# Fitting an antibody to a Legionella coiled-coil protein

A lone tyrosine stands out among the aliphatic and acidic side chains of this binding site, which spans helices and loops of a coiled-coil protein from *Legionella israelensis*. The binder is an antibody Fv.

Target sequence: MNKKTEPLINLLDADTHDNIIRLQQKLKGLKTEISVKLESLTKEHEEYKYLQQLAEEVDIAIQQIENLMNRPITDDEADTIYNNVPMEEFSKKIANRVKEISRLKEKF

Starting design: VH: QVQLVQSGAEVKKPGASVKVSCKASGYRFTFHYIHWVRQAPGQGLEWMGTIHPRFRKANYAQKFQGRVSMTRDTSTSTVYMELSSLRYEDTAVYYCARLNIEPSSSSSNSYTLFIPYWGQGTLVTVSS VL: QSVLTQPASVSGSPGQSITISCTGTSSDIGRFDYISWYQQHPGKAPKLMIYEVTKRASGVSSRFSGSKSGNTASLTISGLQAEDEADYYCFSYLSVKNVVFGGGTKLTVL

Co-folded model of the target and the binder:
Amino acid sequence: MNKKTEPLINLLDADTHDNIIRLQQKLKGLKTEISVKLESLTKEHEEYKYLQQLAEEVDIAIQQIENLMNRPITDDEADTIYNNVPMEEFSKKIANRVKEISRLKEKF
Amino acid sequence: QVQLVQSGAEVKKPGASVKVSCKASGYRFTFHYIHWVRQAPGQGLEWMGTIHPRFRKANYAQKFQGRVSMTRDTSTSTVYMELSSLRYEDTAVYYCARLNIEPSSSSSNSYTLFIPYWGQGTLVTVSS
Amino acid sequence: QSVLTQPASVSGSPGQSITISCTGTSSDIGRFDYISWYQQHPGKAPKLMIYEVTKRASGVSSRFSGSKSGNTASLTISGLQAEDEADYYCFSYLSVKNVVFGGGTKLTVL
Repeated sequence: MNKKTEPLINLLDADTHDNIIRLQQKLKGLKTEISVKLESLTKEHEEYKYLQQLAEEVDIAIQQIENLMNRPITDDEADTIYNNVPMEEFSKKIANRVKEISRLKEKF
Repeated sequence: QVQLVQSGAEVKKPGASVKVSCKASGYRFTFHYIHWVRQAPGQGLEWMGTIHPRFRKANYAQKFQGRVSMTRDTSTSTVYMELSSLRYEDTAVYYCARLNIEPSSSSSNSYTLFIPYWGQGTLVTVSS
Repeated sequence: QSVLTQPASVSGSPGQSITISCTGTSSDIGRFDYISWYQQHPGKAPKLMIYEVTKRASGVSSRFSGSKSGNTASLTISGLQAEDEADYYCFSYLSVKNVVFGGGTKLTVL
């Protein structure tokens, strides 16, 4: 009975879905770029620690989106989804974080 | 088990409208997007838009904005696509299709989207 | 609207292997695993064969495999059979309302 669920990502309106997917794409792209840069540096390099911290922040943001989007939603929850999950505020927070990380990465 | 059954073929004159139905069964209708894709004779597939049965607002490809309307009736698990101001180039087979969104096993993306379930298609012929 | 590039046609003999290419951008193919492949016989709806670049859909023969290199995805059909003669489409699904289609490839089995 309670095992019939779908992940939240299936229940988003198209604009919200598009925004979340684009943010996820950008974050995964940033992670790849940082990882490539780290491979070109030695651990003694001054920027190595900073890029390592930035990669961790990217990973945290990715995990936060995945945890929310994978949340199992029942039939009852689906009828009230916007009342239970403040998607607009979550989307804005992640977008701001992506912008901040992108600006910091550009200094390298 | 998942089935999408579409209404029958139609012949229309230029300037008319057509409304194609797509009845879904074998799954929870209000949990998945339905896409509409058309294919002119001898041509490739063309995305027209999508509707999620939980939302009134559909999303249309820019080419069809203003001429297409997608609606649904949750009591009958049916999605409708209406195309107005028909032209000869609107002659095509029209498909409804159910979108799947699943967690990705790839490190490159969190989710994958694909279309495993298609209706049988509805031929709409526009002729004088 | 961007388009994925496929050859207009490919051909092969029974028992051979053939490959159909699908070329796009880094955002459509190279950086992400968005590619799915669809088979369409005349008068029939498309049938999903491969999704997420390499995953076979349920009930699809292991003769069908998918891969990518750089900005080019590939569908490979080994042990070619007459029933494989069809049109093949690649799709890149970026989001619910953001999809990029290939123009299709006609496979002829000689």

All structures and binding effects here come from computation, and none is an experimental measurement. H: and L: mark the antibody's heavy and light chains, and residues without a prefix belong to the target. Numbering is sequential along each chain. Each variant is made from, and compared with, the working design: the best so far.

## Variant 1: H:proline 103 to valine, L:aspartate 33 to asparagine, L:asparagine 98 to tyrosine

Problem: What follows from mutating CDR-H3, CDR-L1 and CDR-L3 together?

Solution: Predicted affinity stays about the same, and the starting design is kept. H:Val103 rests against Asn70, which the proline only grazes, and H:Tyr111 gains contact with Ile21. Neither light-chain position engages the target steadily, before or after.

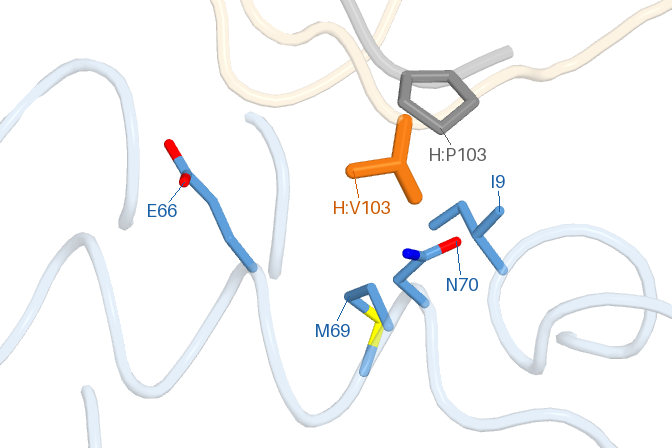
H:proline 103 to valine near Glu66, Met69 and Asn70, with the old side chain gray, the new one orange and target residues blue. Here and below, any dashes link polar atoms that lie close in one sampled model; the description keeps to bonds found in a majority of the models.

## Variant 2: H:phenylalanine 31 to valine, H:proline 103 to glutamine, L:tyrosine 34 to phenylalanine

Problem: How does the interface respond to a smaller CDR-H1 residue, an amide in CDR-H3 and a hydroxyl removed from CDR-L1?

Solution: The modelled interaction is essentially unchanged, so nothing carries forward. H:Val31 keeps the ring's contacts with Glu6 and Leu11 but misses Asp75. The hydrogen bonds from L:Tyr34 to Gln25 and H:His32 to Glu6 disappear, while H:Gln103 settles against Asn70. Gains and losses may cancel.

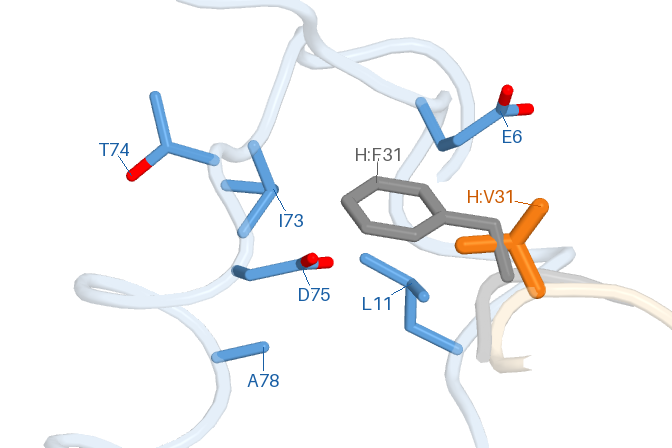
H:phenylalanine 31 to valine near Glu6, Leu11 and Asp75.

## Variant 3: L:arginine 31 to aspartate

Problem: What does reversing a charge in CDR-L1 do?

Solution: No real change in affinity is expected, and the working design stands. The arginine only brushes Gly29, and the aspartate only brushes Gln25. Charge probably matters little at this peripheral position.

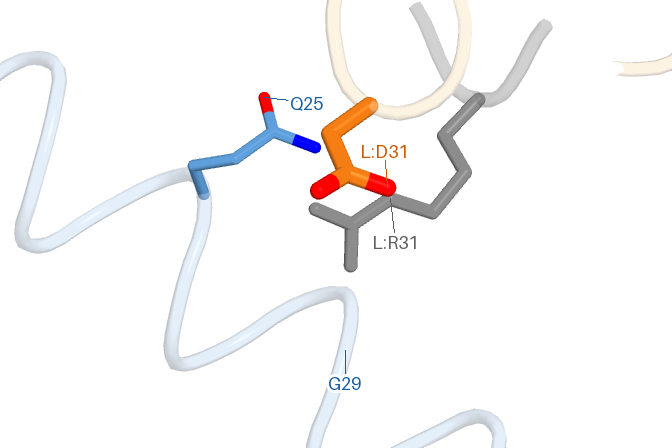
L:arginine 31 to aspartate near Gln25 and Gly29.

## Variant 4: H:phenylalanine 31 to aspartate, L:leucine 94 to glutamine

Problem: What happens when hydrophobic residues in CDR-H1 and CDR-L3 turn polar?

Solution: The modelled interaction gets weaker, and the variant is dropped. H:Asp31 gives up the ring's contact with Leu11 and places negative charge near Glu6 and Asp75. Position L:94 remains marginal, skimming Ile21 either way. Repulsion and lost hydrophobic contact at H:31 are the likelier causes, though the mutations are not separated.

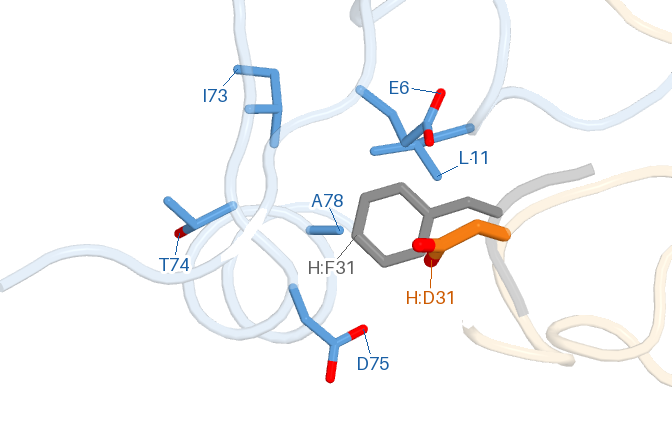
H:phenylalanine 31 to aspartate near Glu6, Leu11 and Asp75.

## Variant 5: L:phenylalanine 32 to leucine, L:serine 95 to aspartate

Problem: How do an aliphatic residue in CDR-L1 and an acid in CDR-L3 fare?

Solution: The pair is expected to reduce affinity and is set aside. L:Leu32 loses the ring's contact with Gln25. L:Ser95 hydrogen-bonds to Asp18, whereas aspartate faces that carboxylate with a like charge. Either change could be responsible.

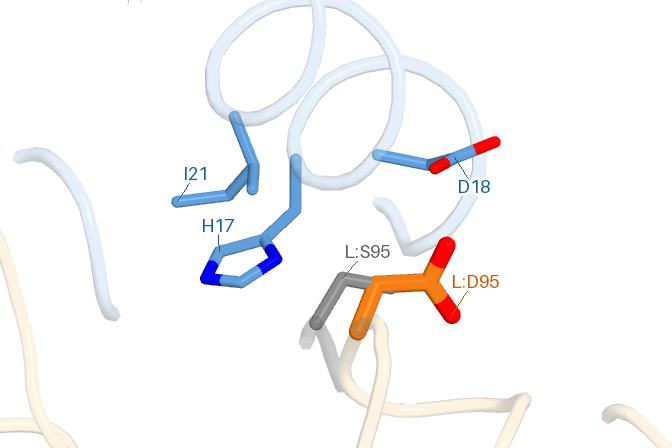
L:serine 95 to aspartate near His17, Asp18 and Ile21.

## Variant 6: H:asparagine 59 to aspartate

Problem: What is the effect of turning a CDR-H2 amide into an acid?

Solution: Predicted affinity holds level, and the mutation is not adopted. The asparagine lies at the fringe of Ala14 and Asp15. Aspartate brings like charge near Asp15, but solvent may screen it there, and H:Tyr33 gains contact with Ala14.

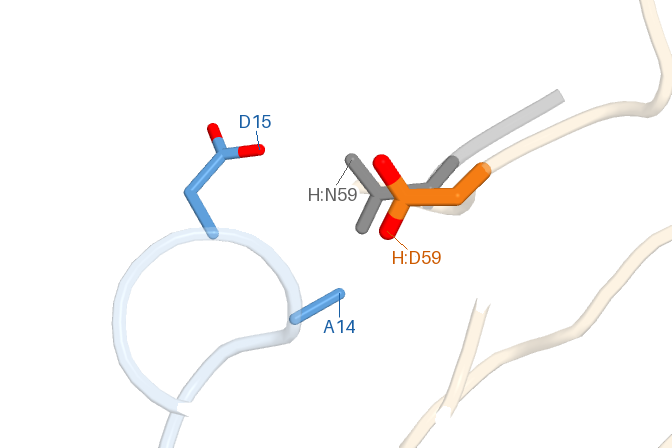
H:asparagine 59 to aspartate near Ala14 and Asp15.

## Variant 7: H:tyrosine 33 to lysine, H:asparagine 59 to valine, L:phenylalanine 32 to serine

Problem: What comes of replacing rings in CDR-H1 and CDR-L1 while making CDR-H2 more hydrophobic?

Solution: The result is a weaker modelled interaction, so the working design stays. H:Tyr33 hydrogen-bonds to the backbone of Leu12 and Ala14; lysine keeps the Leu12 bond but trades the other for one to His17. H:Val59 meets Ala14, while L:Ser32 loses Gln25 and H:Phe55 loses Leu11. The new contacts apparently fail to make up for the old.

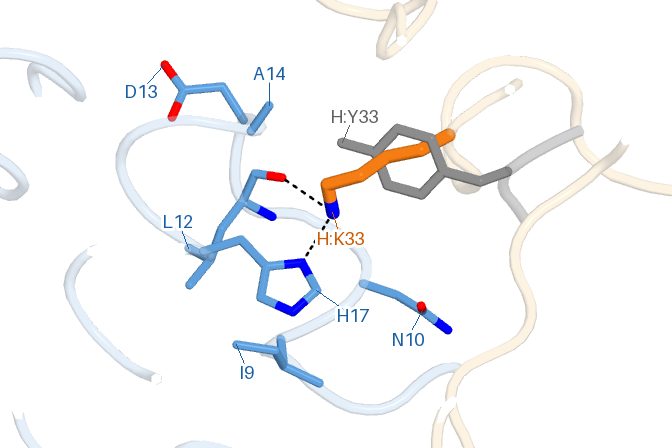
H:tyrosine 33 to lysine near Leu12, Ala14 and His17.

## Variant 8: H:phenylalanine 31 to aspartate, H:phenylalanine 55 to tryptophan, L:serine 95 to arginine

Problem: How does the design respond to an acid in CDR-H1 and larger residues in CDR-H2 and CDR-L3?

Solution: This combination is expected to reduce affinity sharply and is discarded. The antibody cannot be placed reliably, so its new contacts are unknown. Originally, H:Phe31 covers Glu6, Leu11 and Asp75, H:Phe55 lies against Leu11, Leu12, Asp13 and Tyr82, and L:Ser95 bonds to Asp18. Crowding might add to repulsion at H:31, but no single mutation can be blamed.

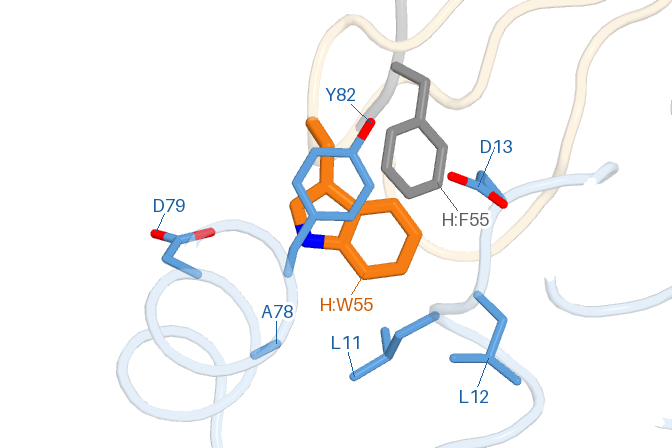
H:phenylalanine 55 to tryptophan near Leu11, Leu12, Asp13 and Tyr82.

## Variant 9: H:arginine 28 to phenylalanine, H:asparagine 109 to glutamine

Problem: What do a ring in CDR-H1 and a longer amide in CDR-H3 change?

Solution: Modelled binding is about as strong as before, and neither mutation is kept. H:Phe28 still leans on Lys4 but lacks arginine's hydrogen bond to that backbone and its salt bridge with Asp75. H:Gln109 forms a backbone hydrogen bond with Lys28, which the asparagine only grazes. Arginine's polar contacts seem replaceable.

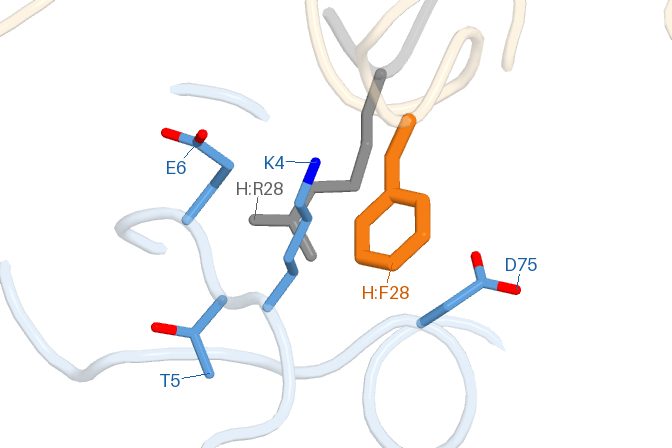
H:arginine 28 to phenylalanine near Lys4 and Asp75.

## Variant 10: L:arginine 31 to leucine, L:lysine 97 to tryptophan

Problem: What if positive charges in CDR-L1 and CDR-L3 give way to hydrophobic groups?

Solution: The modelled interaction gets far weaker, and the variant is rejected. No dependable bound structure emerges. L:Lys97 normally touches Ala14 and Asp18 and forms a salt bridge with Asp15, which tryptophan cannot supply. Since the peripheral L:31 tolerates aspartate, replacing the lysine is the more plausible cause.

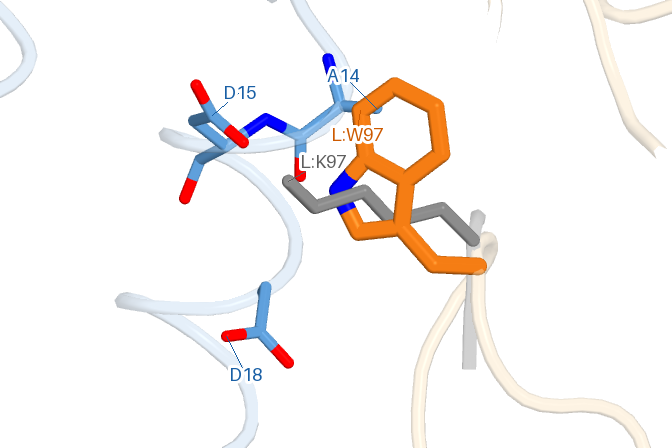
L:lysine 97 to tryptophan near Ala14, Asp15 and Asp18.

## Variant 11: H:proline 103 to valine

Problem: What does this CDR-H3 mutation do alone?

Solution: It is expected to enhance affinity, and this variant becomes the working design. Valine turns a glancing contact with Asn70 into a closer one, and H:Tyr111 reaches Ile21, perhaps through a shift in the loop. Variant 1 shows the same gains without a net benefit. Its light-chain mutations may offset them, though the contacts do not show how.

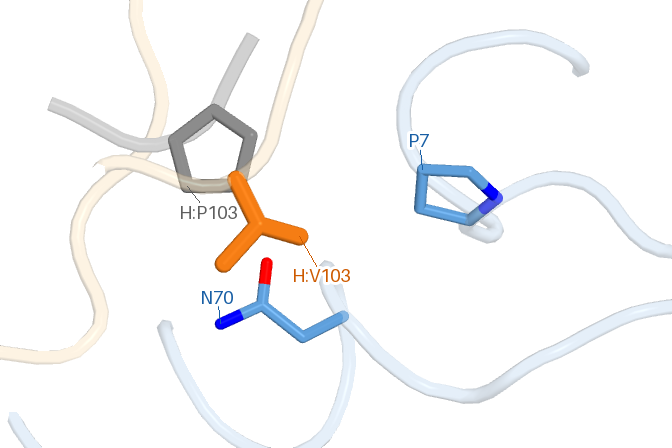
H:proline 103 to valine near Pro7 and Asn70.

## Variant 12: H:tyrosine 111 to phenylalanine, H:leucine 113 to phenylalanine

Problem: How do these phenylalanines suit CDR-H3?

Solution: The modelled interaction gets stronger, and both mutations join H:Val103 in the working design. H:Phe111 keeps Ile9 and Met69, exchanging Ile21 and Gln24 for Asn70. H:Leu113 merely brushes His17, whereas phenylalanine lies against Ile9, His17 and Ile21. L:Tyr93 also gains a hydrogen bond to His17. Better coverage of this largely hydrophobic patch is a plausible explanation, with credit belonging to the pair.

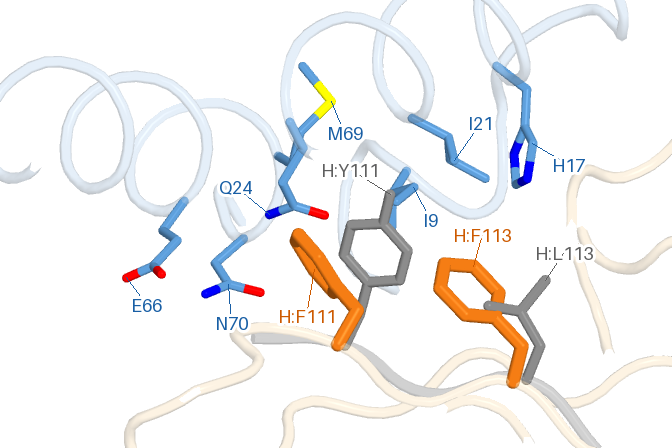
H:tyrosine 111 to phenylalanine and H:leucine 113 to phenylalanine near Ile9, His17, Ile21 and Met69.

## Variant 13: H:threonine 30 to tyrosine

Problem: What does an added ring in CDR-H1 do?

Solution: Predicted affinity falls, and threonine stays. It lightly touches Leu11, while tyrosine finds no lasting partner. H:His32 regains its hydrogen bond to Glu6, but H:Arg54 loses its salt bridge with Asp79. The bulky ring may act indirectly, by disturbing the neighboring loop.

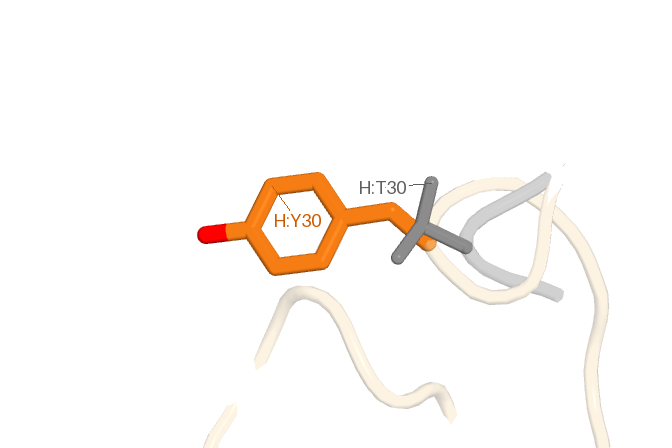
H:threonine 30 to tyrosine, with no target residue near enough to draw.

## Variant 14: H:tyrosine 33 to glycine, H:arginine 54 to valine

Problem: What follows from shrinking residues in CDR-H1 and CDR-H2?

Solution: These mutations are expected to reduce affinity and are not retained. Glycine loses tyrosine's hydrogen bonds to the Leu12 and Ala14 backbone. H:Val54 touches Tyr82 and Met87 but gives up arginine's salt bridge with Asp79, hydrogen bond to Tyr82 and contacts with Leu11 and Ala78. H:Arg28 picks up Asp79, apparently without making good these losses.

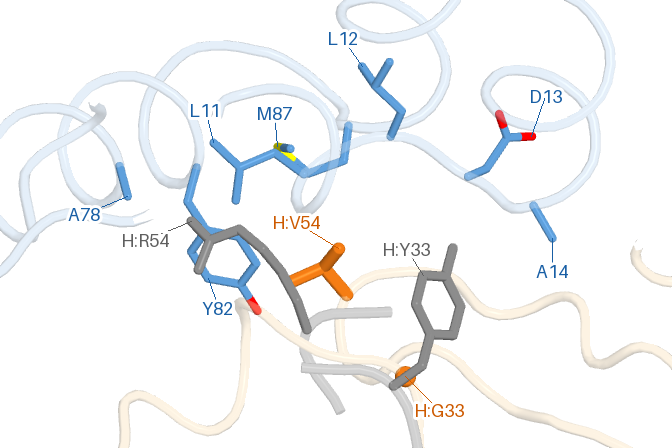
H:arginine 54 to valine and H:tyrosine 33 to glycine near Leu12, Ala14, Tyr82 and Met87.

## Variant 15: H:arginine 28 to leucine, H:valine 103 to proline, H:asparagine 109 to serine

Problem: What happens when proline returns to CDR-H3 alongside a serine, with leucine in CDR-H1?

Solution: The modelled interaction gets stronger, making this the working design. H:Leu28 stays against Lys4 without the backbone hydrogen bond, and H:Ser109 loses asparagine's bond to Lys28. Proline now rests on Asn70, which valine only grazes in the preceding working design, so that contact seems to depend on context.

Elsewhere, H:Arg54 adds a salt bridge with Asp75, H:Ser110 bonds to Glu66 and H:Phe111 reaches Ile21, while H:Phe113 loses Ile9 and His17. The benefit may come from this rearrangement and cannot be assigned to one mutation.

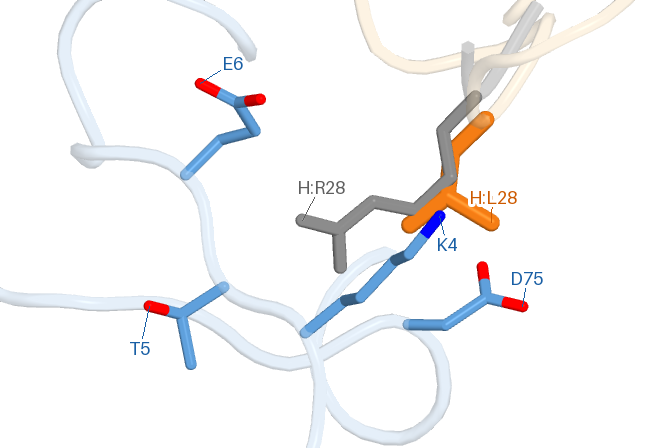
H:arginine 28 to leucine near Lys4 and Asp75.

## The final design

Variant 15 is the best overall, with a confidently modelled interface and far stronger predicted binding than the start. It carries H:Leu28, H:Ser109, H:Phe111 and H:Phe113, with H:103 back to proline.

Final sequence: VH: QVQLVQSGAEVKKPGASVKVSCKASGYLFTFHYIHWVRQAPGQGLEWMGTIHPRFRKANYAQKFQGRVSMTRDTSTSTVYMELSSLRYEDTAVYYCARLNIEPSSSSSSSFTFFIPYWGQGTLVTVSS VL: QSVLTQPASVSGSPGQSITISCTGTSSDIGRFDYISWYQQHPGKAPKLMIYEVTKRASGVSSRFSGSKSGNTASLTISGLQAEDEADYYCFSYLSVKNVVFGGGTKLTVL

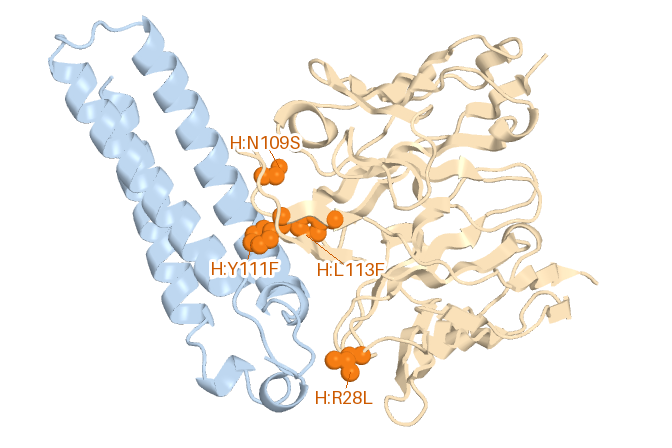
The final complex, with the target pale blue, the binder pale orange and side chains that differ from the start as orange spheres.

## What this target wants from a binder

The predictions favor hydrophobic rings at H:111 and H:113, together covering Ile9, Ile21, Ile65 and Met69. Around Leu11 and Tyr82, they favor keeping H:Phe31 and H:Phe55, with H:Tyr33 and H:His52 hydrogen-bonding to the nearby backbone. L:Phe32 supplies a ring against Gln25.

At the target's acids, the favored designs have positive charges or small hydroxyls: H:Arg54 for Asp75 and Asp79, L:Lys97 for Asp15, L:Ser95 for Asp18 and H:Ser110 for Glu66. Positions H:28, H:59 and L:31 appear more permissive.

The predictions argue against acids at H:31 or L:95, bulk at H:30, and replacing H:Tyr33, H:Arg54, L:Phe32 or L:Lys97. Apart from H:30, these warnings rest on combined mutations, so each individual cost remains uncertain.